# Reshaping a nanobody against an Ig-like domain of VSIG10

How can a few loops grip a surface built largely from β-strands? Such a surface offers exposed backbone groups that need precisely placed hydrogen-bond partners, alongside a mixture of polar and greasy side chains. This was the problem posed by an Ig-like C2-type domain of human V-set and immunoglobulin domain-containing protein 10 (VSIG10).

Target sequence: VVIGEVHENVTLHCGNISGLRGQVTWYRNNSEPVFLLSSNSSLRPAEPRFSLVDATSLHIESLSLGDEGIYTCQEILNVTQWFQVWLQV

Starting nanobody: EVQLQASGGGLVQAGGSLRLSCAASGRTSNLFVSAWFRQAPGKEREFVTAIQWVYGRTSYTDSVKGRFTISRDNAKNTVYLEMNSLKPEDTAVYYCATWVLDERASRPFTEDDAYWGQGTQVTVSS

In silico complex, binder last:
Amino acid sequence: VVIGEVHENVTLHCGNISGLRGQVTWYRNNSEPVFLLSSNSSLRPAEPRFSLVDATSLHIESLSLGDEGIYTCQEILNVTQWFQVWLQV
Amino acid sequence: EVQLQASGGGLVQAGGSLRLSCAASGRTSNLFVSAWFRQAPGKEREFVTAIQWVYGRTSYTDSVKGRFTISRDNAKNTVYLEMNSLKPEDTAVYYCATWVLDERASRPFTEDDAYWGQGTQVTVSS
Repeated sequence: VVIGEVHENVTLHCGNISGLRGQVTWYRNNSEPVFLLSSNSSLRPAEPRFSLVDATSLHIESLSLGDEGIYTCQEILNVTQWFQVWLQV
Repeated sequence: EVQLQASGGGLVQAGGSLRLSCAASGRTSNLFVSAWFRQAPGKEREFVTAIQWVYGRTSYTDSVKGRFTISRDNAKNTVYLEMNSLKPEDTAVYYCATWVLDERASRPFTEDDAYWGQGTQVTVSS
């Protein structure tokens, strides 16, 4: 569990999935996976407060209570490799 | 809880084709990834291919790229494996596996977190 406070920033790390290096896609999973952003995507993020740092970590600026939930990072090259993070606000 | 039923195996000559199916039942509202693994006699189970349910992303092990195709039917909760240009080294028991989203997990997921079907035998004769 990662704990954040309202109006502060947080970084969610994509944990060590088989020595993960390279590219991931982040999803929000509160009811079904909703695409957020990807390391190798020309698509803009679903929300401008979201960005990638250190290649694989999800950075969320100015947290709100609505940001609480489950986030999943999944390797682009191997869809069986993923990590979930619970964000509590 | 999810139950998986794999089917479609059989005996085929080298160069032939088979189509495997894996139907999911039970609590299927949060399917995330399904995959096929195989285990030849005397060998460890190995990954073959996988598909992500919502957006359809796929992965393949190198030895099957171009010959095998995974697909899914979201309405039927079923994944398929189309196997073409089969070789004797493809002979194995094929297992389907499915992961669902877990709202409380903050950890990597492994093969032990999947639901597993019973295997279906594929035998390719030379």

Residues are numbered sequentially along each chain, not by an antibody scheme. All structures and binding effects described here were computed, and none is an experimental finding.

At the start, the binder's CDR3 ran alongside the target strand from Trp82 to Trp86. CDR1 supplied Phe32, which rested against target Thr72, Gln74 and Trp82, while CDR2 reached target Tyr27 and Pro33. Each round made replacements in the template, meaning the best binder so far.

## Round 1: Ala50 to Val, Phe109 to His

These replacements loosened the predicted hold on the target, and the template stayed. The variant had no reliable pose. Binder Ala50 had only grazed the target, whereas Phe109 had lain against target Trp82 and Gln84. The more polar histidine may have covered them poorly, though valine could also have been responsible.

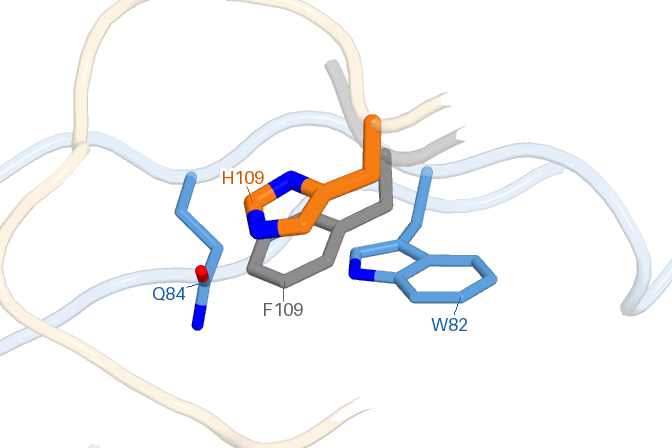
Phe109 to His near target Trp82 and Gln84, with the old side chain gray, the new one orange and target residues blue. Throughout, dashed lines are the polar contacts of just the one model drawn; only those that persist from model to model count as bonds in the text.

## Round 2: Phe32 to Leu, Val54 to Gly, Arg57 to Ser, Glu103 to Tyr

As a result of these replacements, predicted affinity was lost, and they were dropped. The complex could not be modelled with confidence. Three side chains had shrunk, plausibly weakening the contacts of Phe32 with target Thr72, Gln74 and Trp82, of Val54 with target Pro33, and of Arg57 with target Thr25.

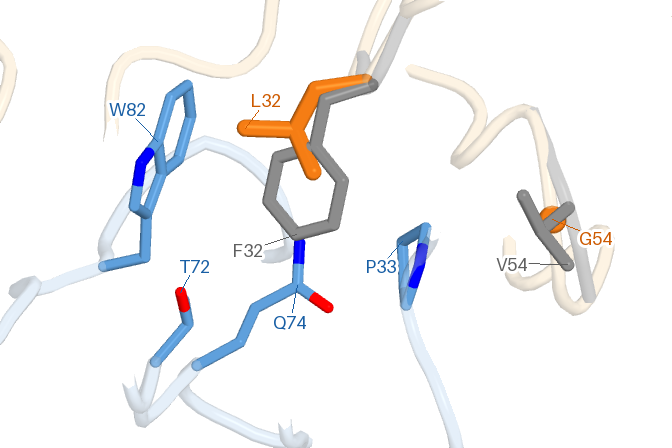
Phe32 to Leu and Val54 to Gly, laid onto the template's pose near target Pro33, Thr72, Gln74 and Trp82.

## Round 3: Tyr55 to Phe, Arg104 to Ile, Ala105 to Gly, Phe109 to Trp

In simulations, this variant was predicted to bind less favorably than the template, and it was discarded. Its placement was uncertain, leaving the cause open. Phenylalanine lacked the hydroxyl with which Tyr55 had bonded to the backbone of target Phe35. Also altered were Arg104, which had met target Trp86, and Phe109, which had met target Trp82.

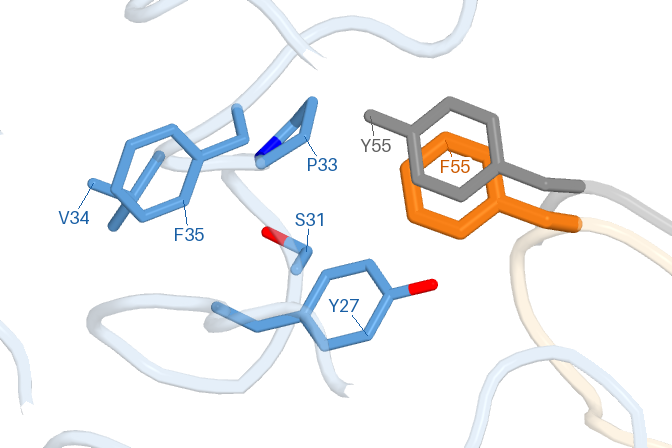
Tyr55 to Phe near target Tyr27, Pro33 and Phe35.

## Round 4: Val33 to Met, Ala50 to Trp, Trp99 to Met, Pro108 to Phe

With these replacements made, the template remained the better predicted binder. No dependable pose emerged. Methionine removed the broad ring that Trp99 had set against target Thr80 and Trp82, and larger residues at binder positions 33 and 50 may have crowded the region around target Val79.

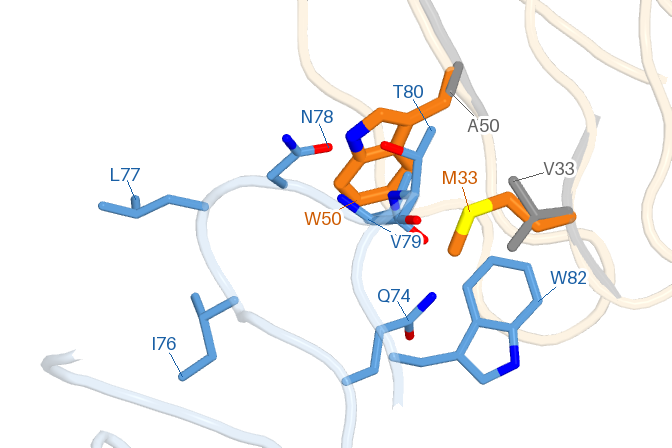
Ala50 to Trp and Val33 to Met, laid onto the template's pose near target Gln74, Val79 and Thr80.

## Round 5: Arg107 to Lys, Pro108 to Lys

After these replacements, the binder showed rough parity in predicted affinity, so the template was kept. Lys107 preserved the backbone-to-backbone hydrogen bond with target Gln84, which needs no particular side chain. Lys108 still touched target Phe83 and added a bond to the backbone of target Asn16, without evident benefit.

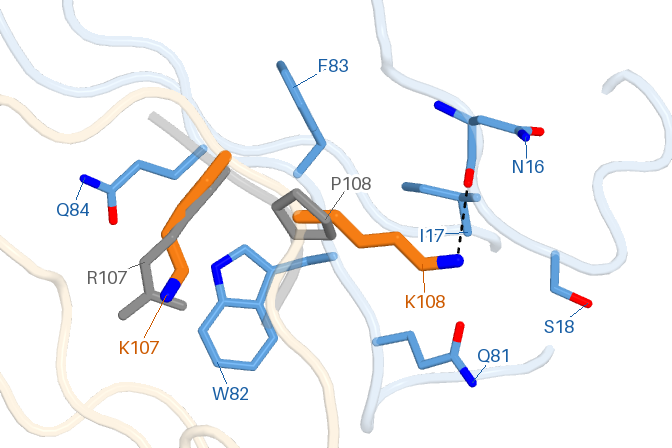
Pro108 to Lys and Arg107 to Lys near target Asn16, Phe83 and Gln84.

## Round 6: Gln52 to Ile, Val54 to Phe

This variant was expected to bind more tightly and became the template. Gln52 had scarcely reached target Tyr27, but Ile52 settled against its ring. Phe54 lay against target Asn30 and Ser31, where valine had met Pro33, and binder Leu101 gained contact with target Ile70. Broader nonpolar coverage probably helped, although the two replacements could not be credited separately.

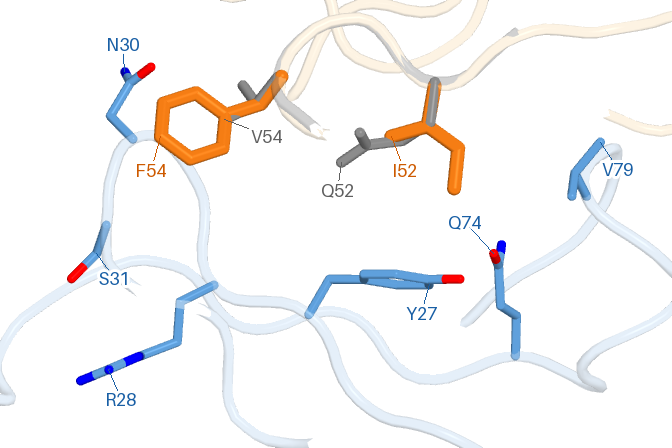
Val54 to Phe and Gln52 to Ile near target Tyr27, Asn30 and Ser31, with the old binder laid onto the new pose.

## Round 7: Ser59 to Val, Asp102 to Glu

These replacements tightened the predicted hold, and both were carried forward. Ser59 had only brushed target Leu77 and Val79, while Val59 made firm contact with Val79, a nonpolar match for a nonpolar loop. Glu102 kept the bond from its backbone to target Gln84, and binder Pro108 reached target Asn16. The valine offered the more visible explanation, but was not tested alone.

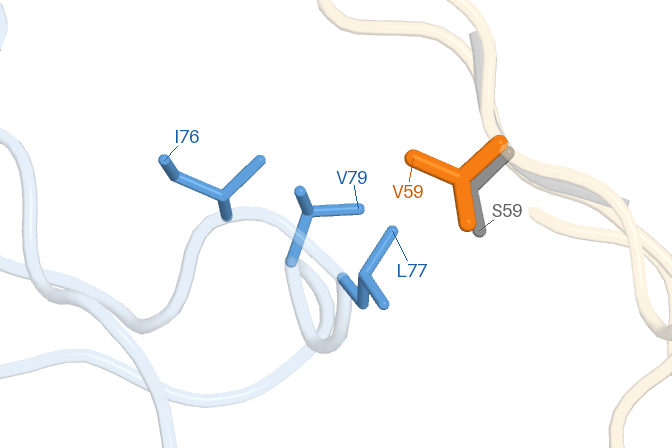
Ser59 to Val near target Ile76, Leu77 and Val79.

## Round 8: Leu101 to Tyr, Ala105 to Thr, Ser106 to Gln, Arg107 to Tyr

As a result of these replacements, much predicted affinity was lost, and the template stood. No trustworthy complex was obtained. Leu101 had fitted against target Asn29 and Ile70, and Ser106 had bonded to the backbone of target Val1 and Trp86. Larger side chains may have disturbed either arrangement.

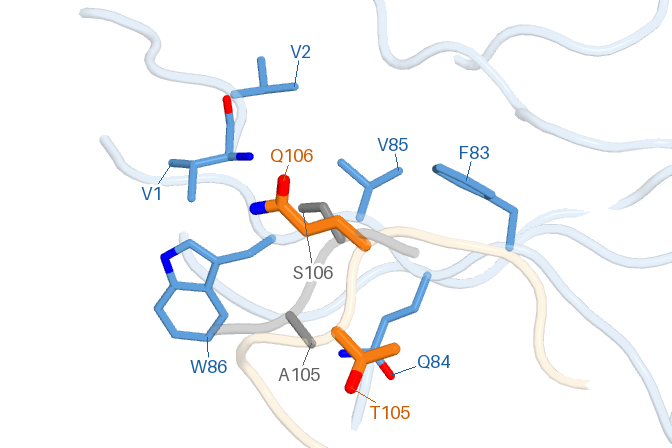
Ser106 to Gln and Ala105 to Thr, laid onto the template's pose near target Val1, Gln84 and Trp86.

## Round 9: Leu31 to Ile, Tyr55 to Ser, Arg57 to Phe, Ala105 to Val

In simulations, this variant was predicted to bind more favorably, and it took over as the template. Ser55 gave up the tyrosine's contacts, including those with target Tyr27 and Pro33. Phe57 lost the arginine's hydrogen bonds but covered target Ile76 and Val79, while Val105 kept its backbone bond to target Gln84.

Target Asn30 gained partners: a hydrogen bond from the backbone of Ile31, where leucine had made no steady contact, another from the binder's own Asn30, and contact with Phe32. Together with the nonpolar fit of Phe57, this apparently outweighed the losses.

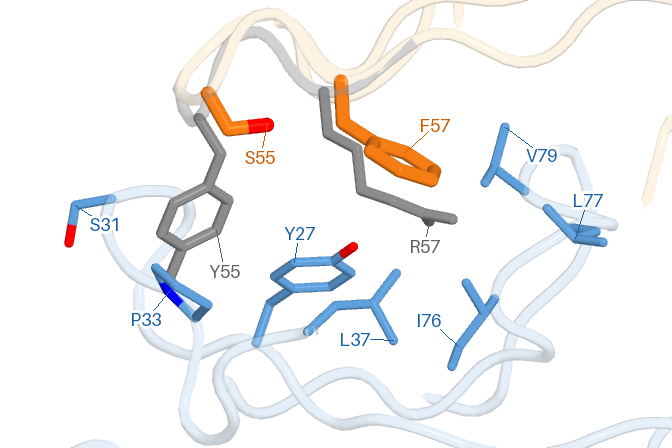
Arg57 to Phe and Tyr55 to Ser near target Tyr27, Pro33, Ile76 and Val79.

## Round 10: Val59 to Ile, Glu111 to Trp

With these replacements made, the template remained by far the better predicted binder. Ile59 touched target Val79 instead of Leu77, which valine had by then come to meet. Trp111 bonded to the backbone of target Val79, where glutamate had hardly engaged the target. However, binder residues 30 to 32 all released target Asn30, suggesting that the added bulk shifted the binder at a cost to CDR1.

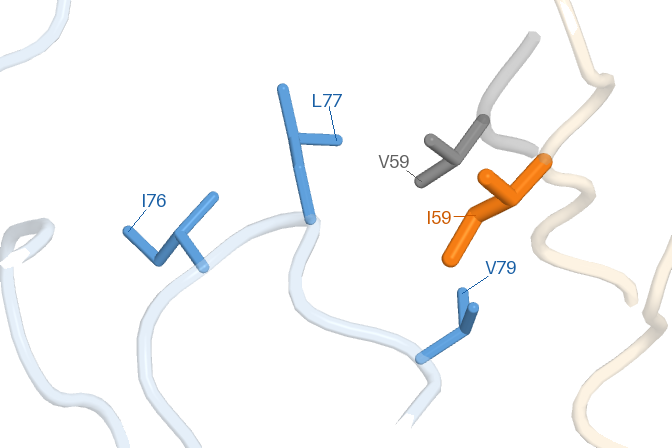
Val59 to Ile near target Ile76, Leu77 and Val79.

## Round 11: Leu101 to Phe, Pro108 to Val

After these replacements, the binder showed a large loss in predicted affinity, and neither was kept. Leu101 had nestled among target Asn30, Ile70, Thr72 and Trp82. Phe101 gained Asn29 but left Thr72 and Trp82, and the CDR1 hydrogen bonds to target Asn30 disappeared. Since Val108 still met target Phe83, a poorly fitting ring at 101 seemed the likelier cause.

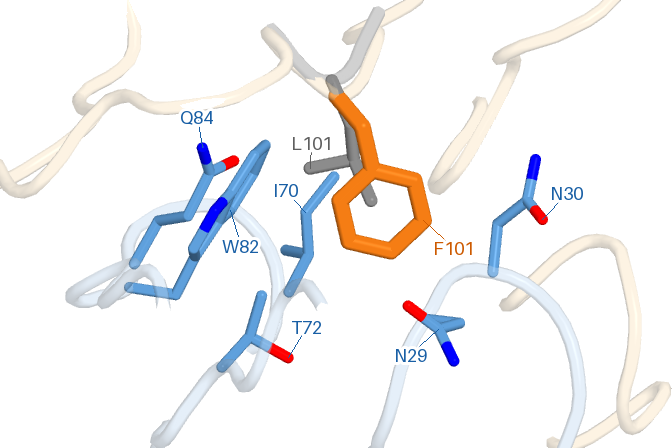
Leu101 to Phe near target Asn29, Asn30, Ile70, Thr72 and Trp82.

## Round 12: Phe54 to Tyr, Pro108 to Gly

This variant was expected to bind less tightly and was set aside. Phe54 had spread across target Tyr27 and Asn30 through Pro33. Tyr54 kept only Ser31, bonding to its backbone, and Gly108 all but lost target Phe83. A new hydrogen bond apparently could not repay the lost packing.

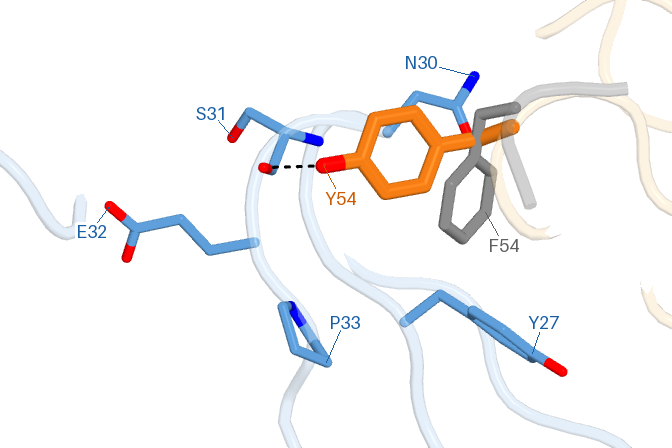
Phe54 to Tyr near target Tyr27, Asn30, Ser31, Glu32 and Pro33.

## Round 13: Phe32 to Leu, Phe54 to Val

These replacements greatly loosened the predicted hold, and the template stayed. Leu32 retained target Trp82 but lost Asn30, Thr72 and Gln74, while Val54 reached only target Ser31. Both residues were still hydrophobic, which suggested that the reach and flat faces of the rings mattered too.

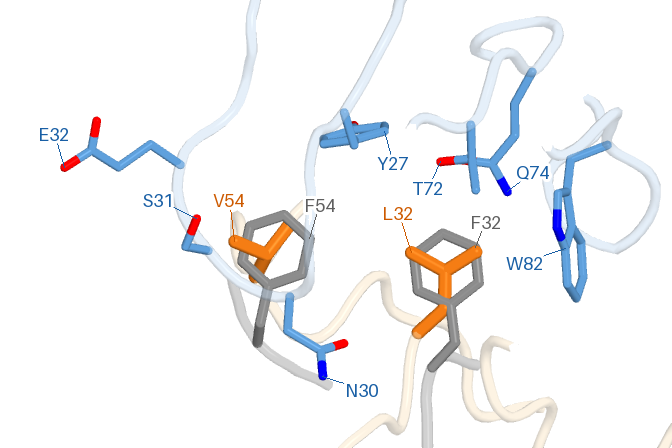
Phe54 to Val and Phe32 to Leu near target Tyr27, Ser31, Gln74 and Trp82.

## Round 14: Glu102 to His, Pro108 to Ile

As a result of these replacements, predicted affinity was neither clearly gained nor lost, and the template was retained. His102 bonded to target Gln84 through its backbone, as glutamate had, which could explain the tolerance. Ile108 maintained contact with target Phe83 and also reached Asn16.

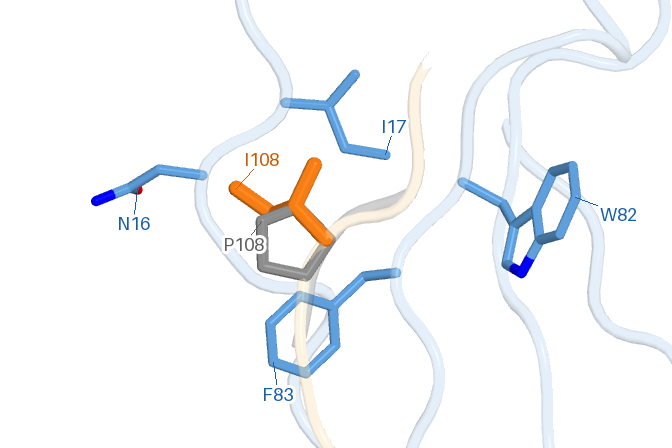
Pro108 to Ile near target Asn16 and Phe83.

## Round 15: Ile31 to Asn, Arg104 to Phe

In simulations, this variant was predicted to bind far less favorably, and it was rejected. Its position on the target was unresolved. Ile31 had bonded to target Asn30 through its backbone, and Arg104 had lain against target Trp86. Arginine can pair its positive charge with a tryptophan ring, an attraction phenylalanine would forfeit, but either replacement could have been at fault.

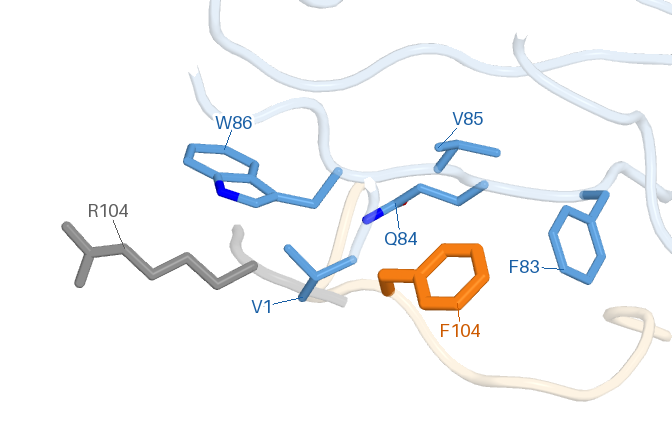
Arg104 to Phe, laid onto the template's pose near target Val1 and Trp86.

## Round 16: Asn30 to Arg, Ile52 to Trp, Leu101 to Trp, Arg104 to Ile

With these replacements made, the template remained much the stronger predicted binder. The variant found no convincing pose. Binder Asn30, Ile52 and Leu101 had fitted against target Asn30, Tyr27 and Ile70, respectively, so enlarging them all may have overfilled the interface. The arginine beside target Trp86 was also gone.

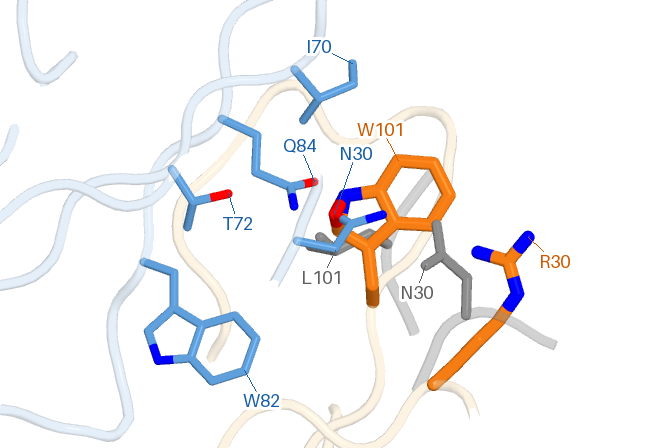
Leu101 to Trp and binder Asn30 to Arg near target Asn30, Ile70, Thr72 and Trp82.

## Round 17: Ile52 to Leu, Leu101 to Arg

After these replacements, the binder showed a steep loss in predicted affinity, and both were dropped. Leu52 preserved the contacts with target Tyr27 and Val79, but Arg101 kept only target Ile70. Binder Phe54 also slipped from target Glu32 and Pro33. A long, charged side chain probably suited the space at 101 poorly.

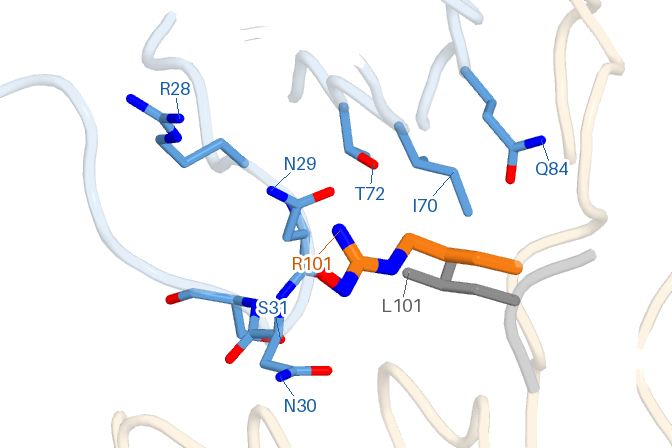
Leu101 to Arg near target Asn30, Ile70 and Thr72.

## Round 18: Phe32 to Leu, Arg107 to Ile

This variant was expected to bind far less tightly and was not adopted. Ile107 kept the backbone pairing with target Gln84, whereas Leu32 again held only target Trp82. Binder Phe54 lost target Glu32 and Pro33 as well. The pattern pointed to the missing ring at 32, without isolating it.

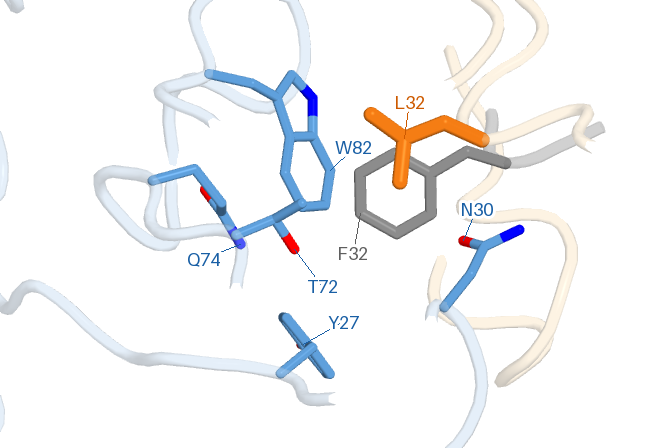
Phe32 to Leu near target Asn30, Thr72, Gln74 and Trp82.

## Round 19: Arg107 to Ser, Pro108 to Tyr

These replacements left the predicted hold about as it was, and the template stayed. Ser107 preserved the backbone pairing with target Gln84. Tyr108 kept target Phe83, added Asn16, Ile17 and Trp82, and hydrogen-bonded to Gln81. The contacts did not explain why this larger footprint brought no gain.

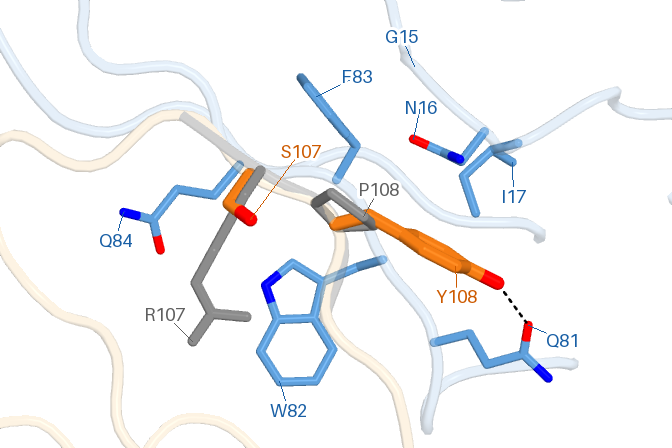
Pro108 to Tyr and Arg107 to Ser near target Asn16, Gln81, Phe83 and Gln84.

## The resulting nanobody

The best design was the template from round 9, which had a confidently modelled interface and was predicted to bind far better than the start. It carried Leu31 to Ile, Gln52 to Ile, Val54 to Phe, Tyr55 to Ser, Arg57 to Phe, Ser59 to Val, Asp102 to Glu and Ala105 to Val.

Final sequence: EVQLQASGGGLVQAGGSLRLSCAASGRTSNIFVSAWFRQAPGKEREFVTAIIWFSGFTVYTDSVKGRFTISRDNAKNTVYLEMNSLKPEDTAVYYCATWVLEERVSRPFTEDDAYWGQGTQVTVSS

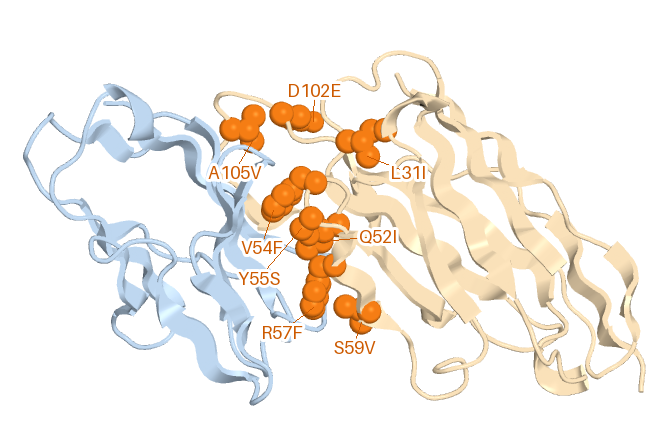
The final complex, with the target pale blue, the binder pale orange and side chains that differ from the start as orange spheres.

## What this target wanted from a binder

The predictions favored a closely fitted nonpolar center: Phe32 against target Thr72, Gln74 and Trp82, Leu101 beside target Ile70, and Trp99 against target Thr80 and Trp82. In CDR2, they favored Ile52 and Phe54 around target Tyr27, with Phe57 and Val59 on the nonpolar loop bearing target Ile76, Leu77 and Val79. Hydrogen bonds from CDR1 to target Asn30 completed that side.

Along the target strand from Trp82 to Trp86, the favored arrangement was CDR3 backbone pairing, flanked by Arg104 and Phe109. Binder positions 102, 107 and 108 accepted several side chains without predicted gain.

The changes to avoid, all tested in combination with others, were shrinking Phe32 or Phe54, adding a hydroxyl to Phe54, putting a ring or charge at 101, and replacing Arg104 or Phe109. New contacts at the margins did not improve predicted binding when established ones around target Asn30 were lost.